Client: The target is a mycobacterial ANTAR domain-containing protein, possibly just one domain of it: MHAQATRTELDTAVGVLMGRRHCSAATAFAEIAEAARQTGIGATALSRALISLASGVSGRFDHRDEVESRWGEVLGLAKRAGGPDPSSDVSSAASR

The starting binder is this nanobody: EVQLVESGGGLVQAGGSLRLSCVASGIGASVEFMAWYRQPPGNERDWVATIYSKYITYADSVKGRFTVSRDNAKNTLYLQMNSLEPEDTATYYCWDVFGNIWGQGTLVTVSS

A model of the two together, with the target as the first chain:
């Protein structure tokens, strides 16, 4: 991944969280970093998925279930039918 | 390939200070988006601080005592730890968030 593209996607995702949570940039960056640590999904990949979710993409995209579980409520998105499921599908396949 | 090496750990009396370093090396190495974590003996890793660009945030337990800084020319991240308490005893790790790369850790032991 190019460092420039990675930074742009992260900064955009941070802006989404800042706008929705009314939090500082530092808080939003730390939230994304902690999500990456917990899931093993790269911070750039999480940022892309968060941006896709926030943009209203209705189809499949990588890590959709994880970001919807983490940030769907923050984005004001309705839960999927039947209420929330515990997610085990995003466990650490990439964290090796 | 990027590697992280922590150093500066050791034994220190309560109330004392230590400065930890984390040197990033290898092609493409950067300290732009980094975090410090610590693992107390027998416990899980706890978040200490995160730095991205000029933005820094700290865990409540270390605010006012610990300071993160970096030297981009040296690809080095620092953790200045003041007013150390026995509860700060842990192995301290730096983590490259973009690369998902951890260092091997440096042990800090704070004795009363």

Where does it sit?

Consultant: On target helices, where L10, F29 and several alanines form a nonpolar patch, bordered by charged R7, D11, E34 and R37. Nanobody numbering is sequential, not by an antibody scheme. All structures and binding outcomes here are computed predictions, not measurements. Each mutant is compared with the template, the best design so far.

Client: What do F33→I in CDR1 and Y55→P in CDR2 do?

Consultant: The calculation disfavors them. F33 covers target L10, F29 and A33, while isoleucine touches R7 and F29. Y55 lies against target A25, A26 and F29, while proline only grazes A26. Thinner nonpolar coverage may be the cost.

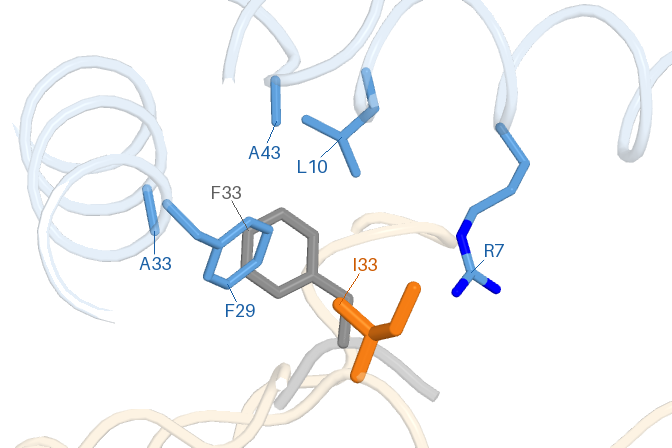
F33→I beside target R7, L10, F29 and A33, with the old side chain gray, the new orange and target residues blue. Dashes in these pictures mark polar contacts in a single prediction; some don't hold up in repeat predictions, and the text doesn't count them.

Client: And Y52→L with Y55→V, both in CDR2?

Consultant: That mutant is predicted to bind far more weakly. Y52 normally rests on target L10, D11 and F29 and hydrogen-bonds to D11, which leucine's side chain cannot do. No reliable pose emerges, so the new contacts are unknown.

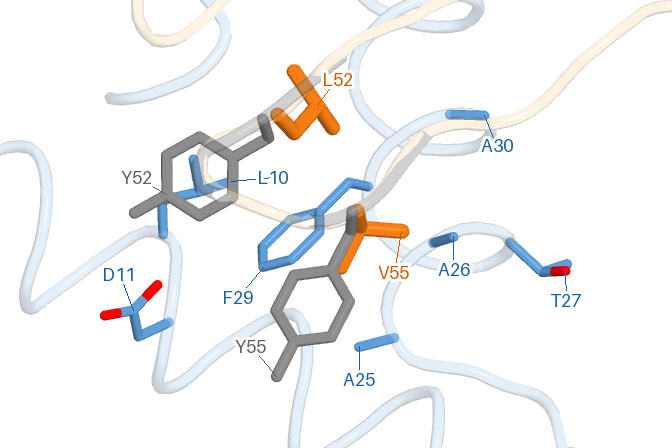
Y52→L and Y55→V, laid onto the template's pose, near target L10, D11, A26 and F29.

Client: What about Y52→L with V97→Y in CDR3?

Consultant: It ranks far worse, again without a dependable pose. V97 normally touches target A33, where tyrosine might be too bulky, but the shared loss of Y52 is the simpler suspect.

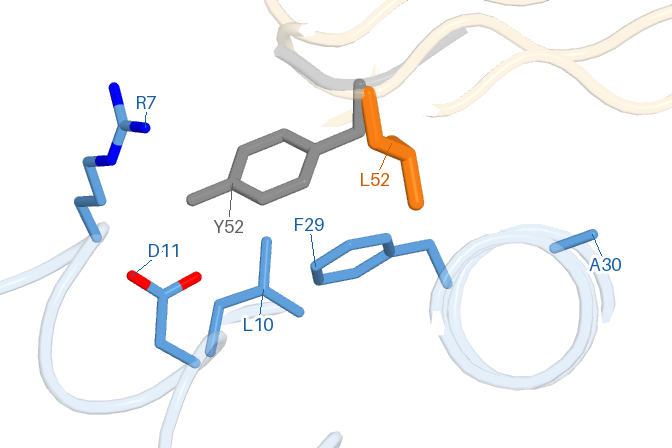
Y52→L, overlaid on the template's pose, near target L10, D11 and F29.

Client: How do S30→N and E32→D in CDR1 fare?

Consultant: The ranking hardly moves. Binder position 30 makes no lasting contact either way, and the shorter aspartate keeps glutamate's salt bridge to target R7. Either acid seems to serve.

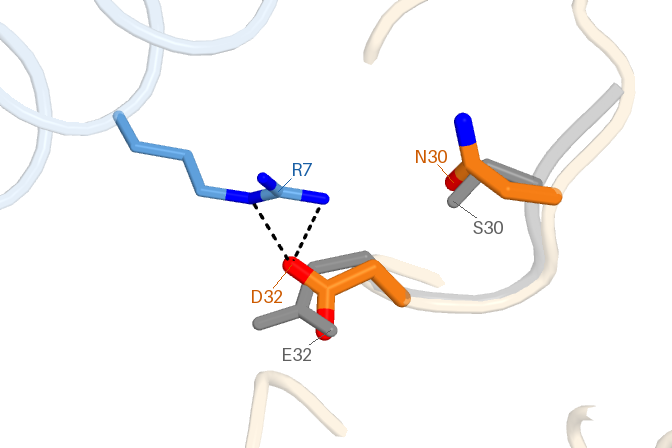
E32→D and S30→N, with target R7.

Client: Suppose F33→V comes with T50→S and S53→D in CDR2?

Consultant: The calculation is about indifferent. Valine gives up target L10 and A33, keeps F29 and adds R7. Serine adds F29 to threonine's contact with target A30, and aspartate turns an idle position into a salt bridge with R7. Gains and losses may cancel.

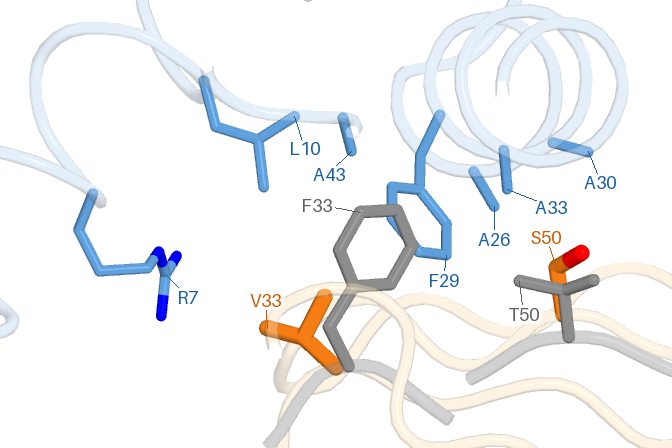
F33→V and T50→S among target R7, L10, F29, A30 and A33.

Client: What happens with Y52→I and Y55→M?

Consultant: They are expected to hurt badly. The model finds no convincing placement. Both replacements stay hydrophobic, but neither offers a ring or a hydroxyl, so greasiness alone seems insufficient.

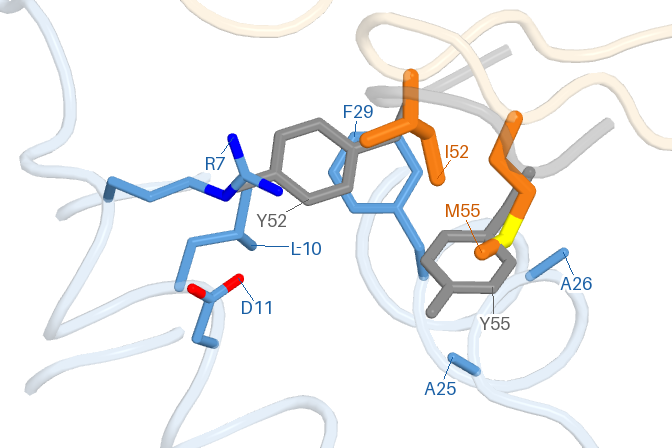
Y52→I and Y55→M, superimposed on the template's pose, near target L10, D11, A26 and F29.

Client: And Y55→W with W95→V in CDR3?

Consultant: This ranks worse. W55 keeps tyrosine's partners, but V95 loses tryptophan's hold on target A33, A36 and R37. New backbone hydrogen bonds from CDR3 to target A43 apparently cannot make up for that broad ring.

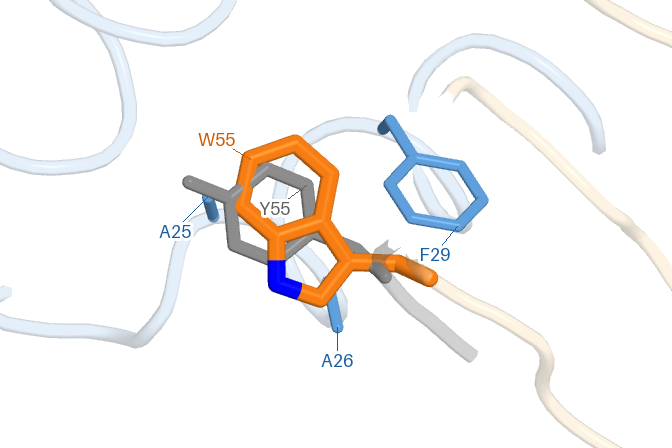
Y55→W against target A25, A26 and F29.

Client: What about Y52→F and W95→F?

Consultant: Weaker binding is predicted. F52 still covers target L10 and F29 but, lacking the hydroxyl, loses D11. F95 reaches only target R37. Either loss could be responsible.

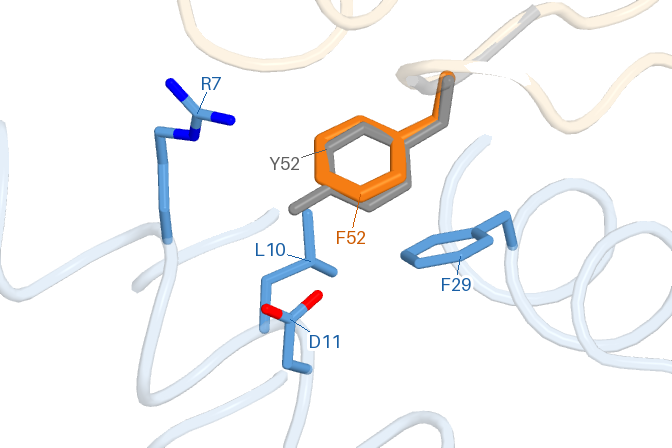
Y52→F beside target L10, D11 and F29.

Client: How does Y52→F do with Y55→K and, in CDR3, F98→K?

Consultant: The calculation disfavors it. The pose shifts, and F52 leaves target L10 and D11 for V14, A25 and A26, keeping F29. K55 touches only A26. K98 retains L10, drops T6 and gains backbone hydrogen bonds to target A43 and T44. Framework Y37 also loses its hydrogen bond to target E34, so the blame is hard to place.

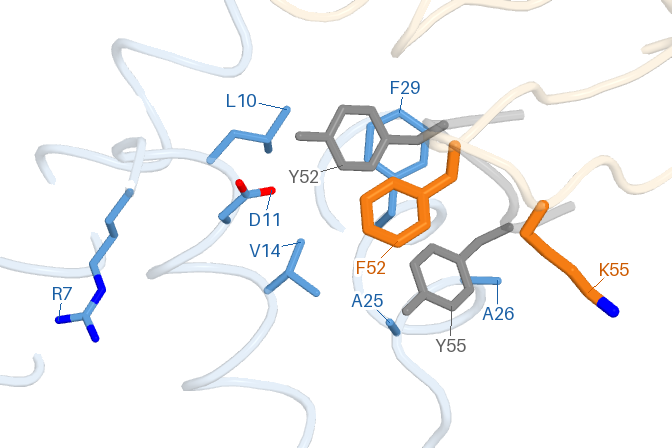
Y52→F and Y55→K near target L10, D11, V14, A26 and F29.

Client: What of T50→S and T57→A in CDR2?

Consultant: They are expected to help, and this mutant becomes the template. S50 touches target F29 as well as A30, A57 keeps threonine's contact with A26, and framework W47 reaches target A30. Smaller side chains may let the surfaces settle together, although Y55 loosens from A25 and A26.

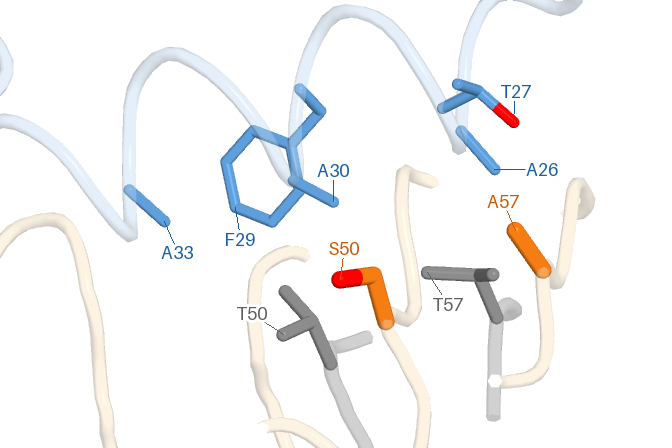
T50→S and T57→A facing target A26, F29 and A30.

Client: And S50→T with Y55→V?

Consultant: This is predicted to bind more tightly and takes over as the template, with A57 retained. Restored T50 keeps serine's partners. Where tyrosine only brushed target A25 and A26, compact valine fits against A26 and F29, plausibly driving the gain. That also points to Y52→L as the earlier problem when it accompanied Y55→V.

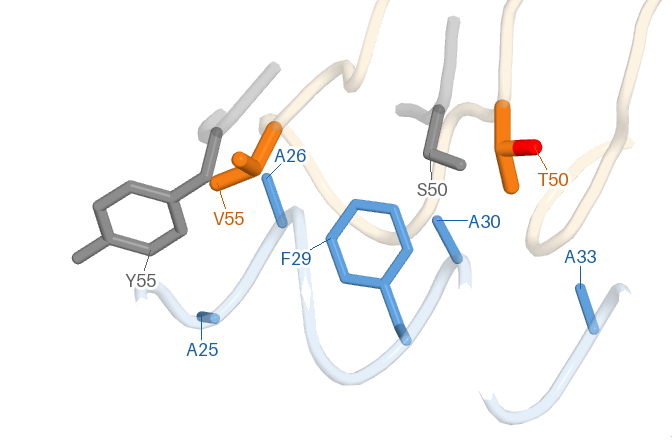
S50→T and Y55→V beside target A26, F29 and A30.

Client: What do T50→I, Y52→P and F98→P give?

Consultant: A far worse ranking. I50 and P98 keep their predecessors' partners, but P52 abandons target R7, L10 and D11, touching just A26 and F29. The lost ring and hydrogen bond are likely causes, and prolines may also distort the loops.

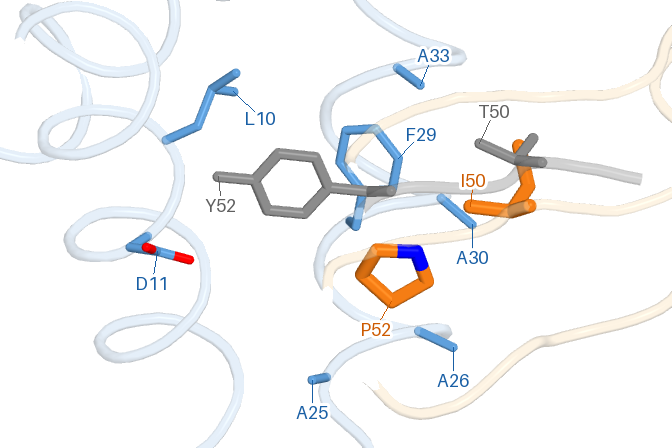
Y52→P and T50→I near target L10, D11, F29 and A30.

Client: How about S30→N and V31→L in CDR1, with S53→R?

Consultant: The calculation favors them, and all three enter the template. Binder positions 30 and 31 make no steady contact before or after. Arginine, unlike serine, forms a salt bridge with target D11, despite nearing the like charge of R7. That bridge is the likeliest explanation, though it is not tested alone.

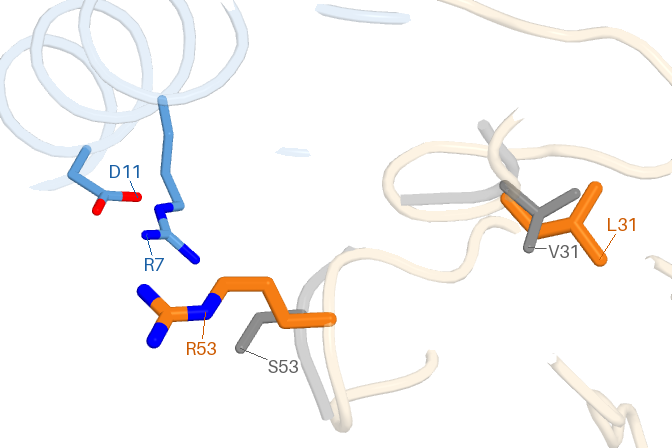
S53→R and V31→L, with target R7 and D11.

Client: And F33→Y with V55→L?

Consultant: Predicted binding is about unchanged, so the template stays. Y33 trades target A33 for R7 and hydrogen-bonds to D11, while L55 loses valine's snug fit. The pose shifts: binder E32 loses its salt bridge to R7, and framework E44 gains one to target R37. These exchanges seem to balance.

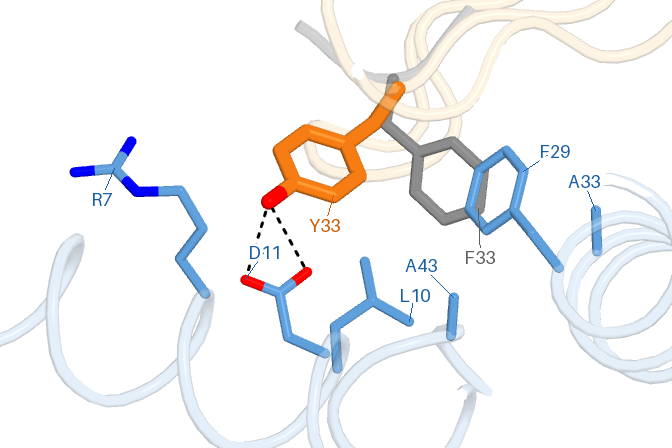
F33→Y among target R7, L10, D11, F29 and A33.

Client: What about Y52→F with R53→D?

Consultant: It is strongly disfavored by the calculation. F52 still rests on target L10 and F29, and D53 pairs with R7, but both the hydrogen bond and the salt bridge to D11 disappear. Aspartate appeared here earlier in a neutral mutant that kept Y52, so leaving D11 unpartnered is the probable trouble.

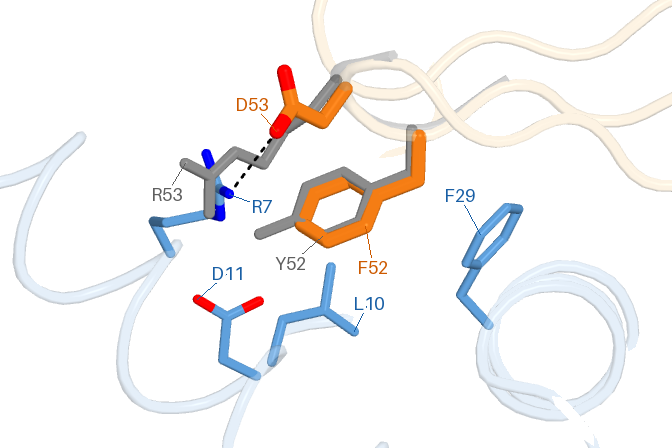
Y52→F and R53→D near target R7, L10, D11 and F29.

Client: And N30→S, I51→V in CDR2, and F98→V?

Consultant: They are expected to hurt. Binder position 30 stays uninvolved, and position 51 only skims target F29 either way. F98 lies against target T6 and L10, whereas valine scarcely reaches L10 and T44, suggesting that the ring's bulk matters.

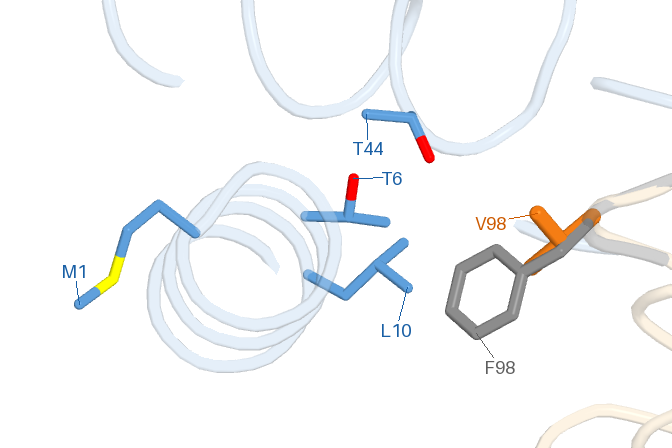
F98→V beside target T6, L10 and T44.

Client: Which design comes out best overall?

Consultant: The template carrying S30→N, V31→L, S53→R, Y55→V and T57→A. It ranks far better than the start, with a confidently predicted interface: EVQLVESGGGLVQAGGSLRLSCVASGIGANLEFMAWYRQPPGNERDWVATIYRKVIAYADSVKGRFTVSRDNAKNTLYLQMNSLEPEDTATYYCWDVFGNIWGQGTLVTVSS

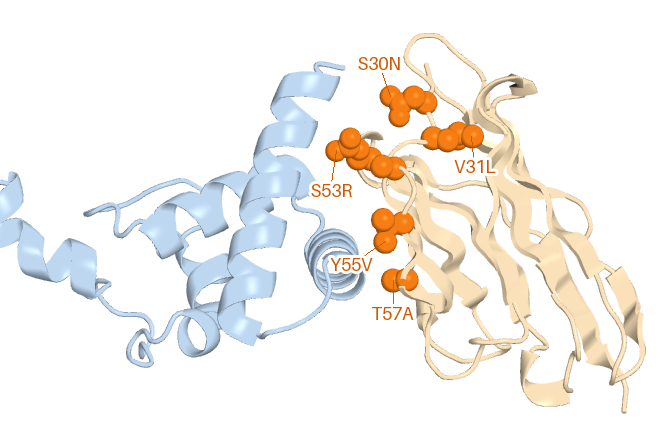
The final complex, target pale blue and binder pale orange, with side chains that differ from the start as orange spheres.

Client: So what does this target want from a binder?

Consultant: The predictions favor Y52 above all, with its ring on target L10 and F29 and its hydroxyl on D11. Every mutant replacing it ranks worse, though each has other replacements too. They also favor R53 as another partner for D11, and an acid at binder position 32 facing target R7.

Large rings seem to suit CDR3, with W95 over target A33, A36 and R37, and F98 on T6 and L10. Binder F33 covers the central patch but looks more forgiving. Near target A26, F29 and A30, the calculation prefers compact residues: threonine or serine at 50, V55 and A57. Framework Y37, W47 and W102 complete the surface.

Avoid removing Y52's ring or hydroxyl, shrinking W95 or F98, and above all leaving target D11 without a partner.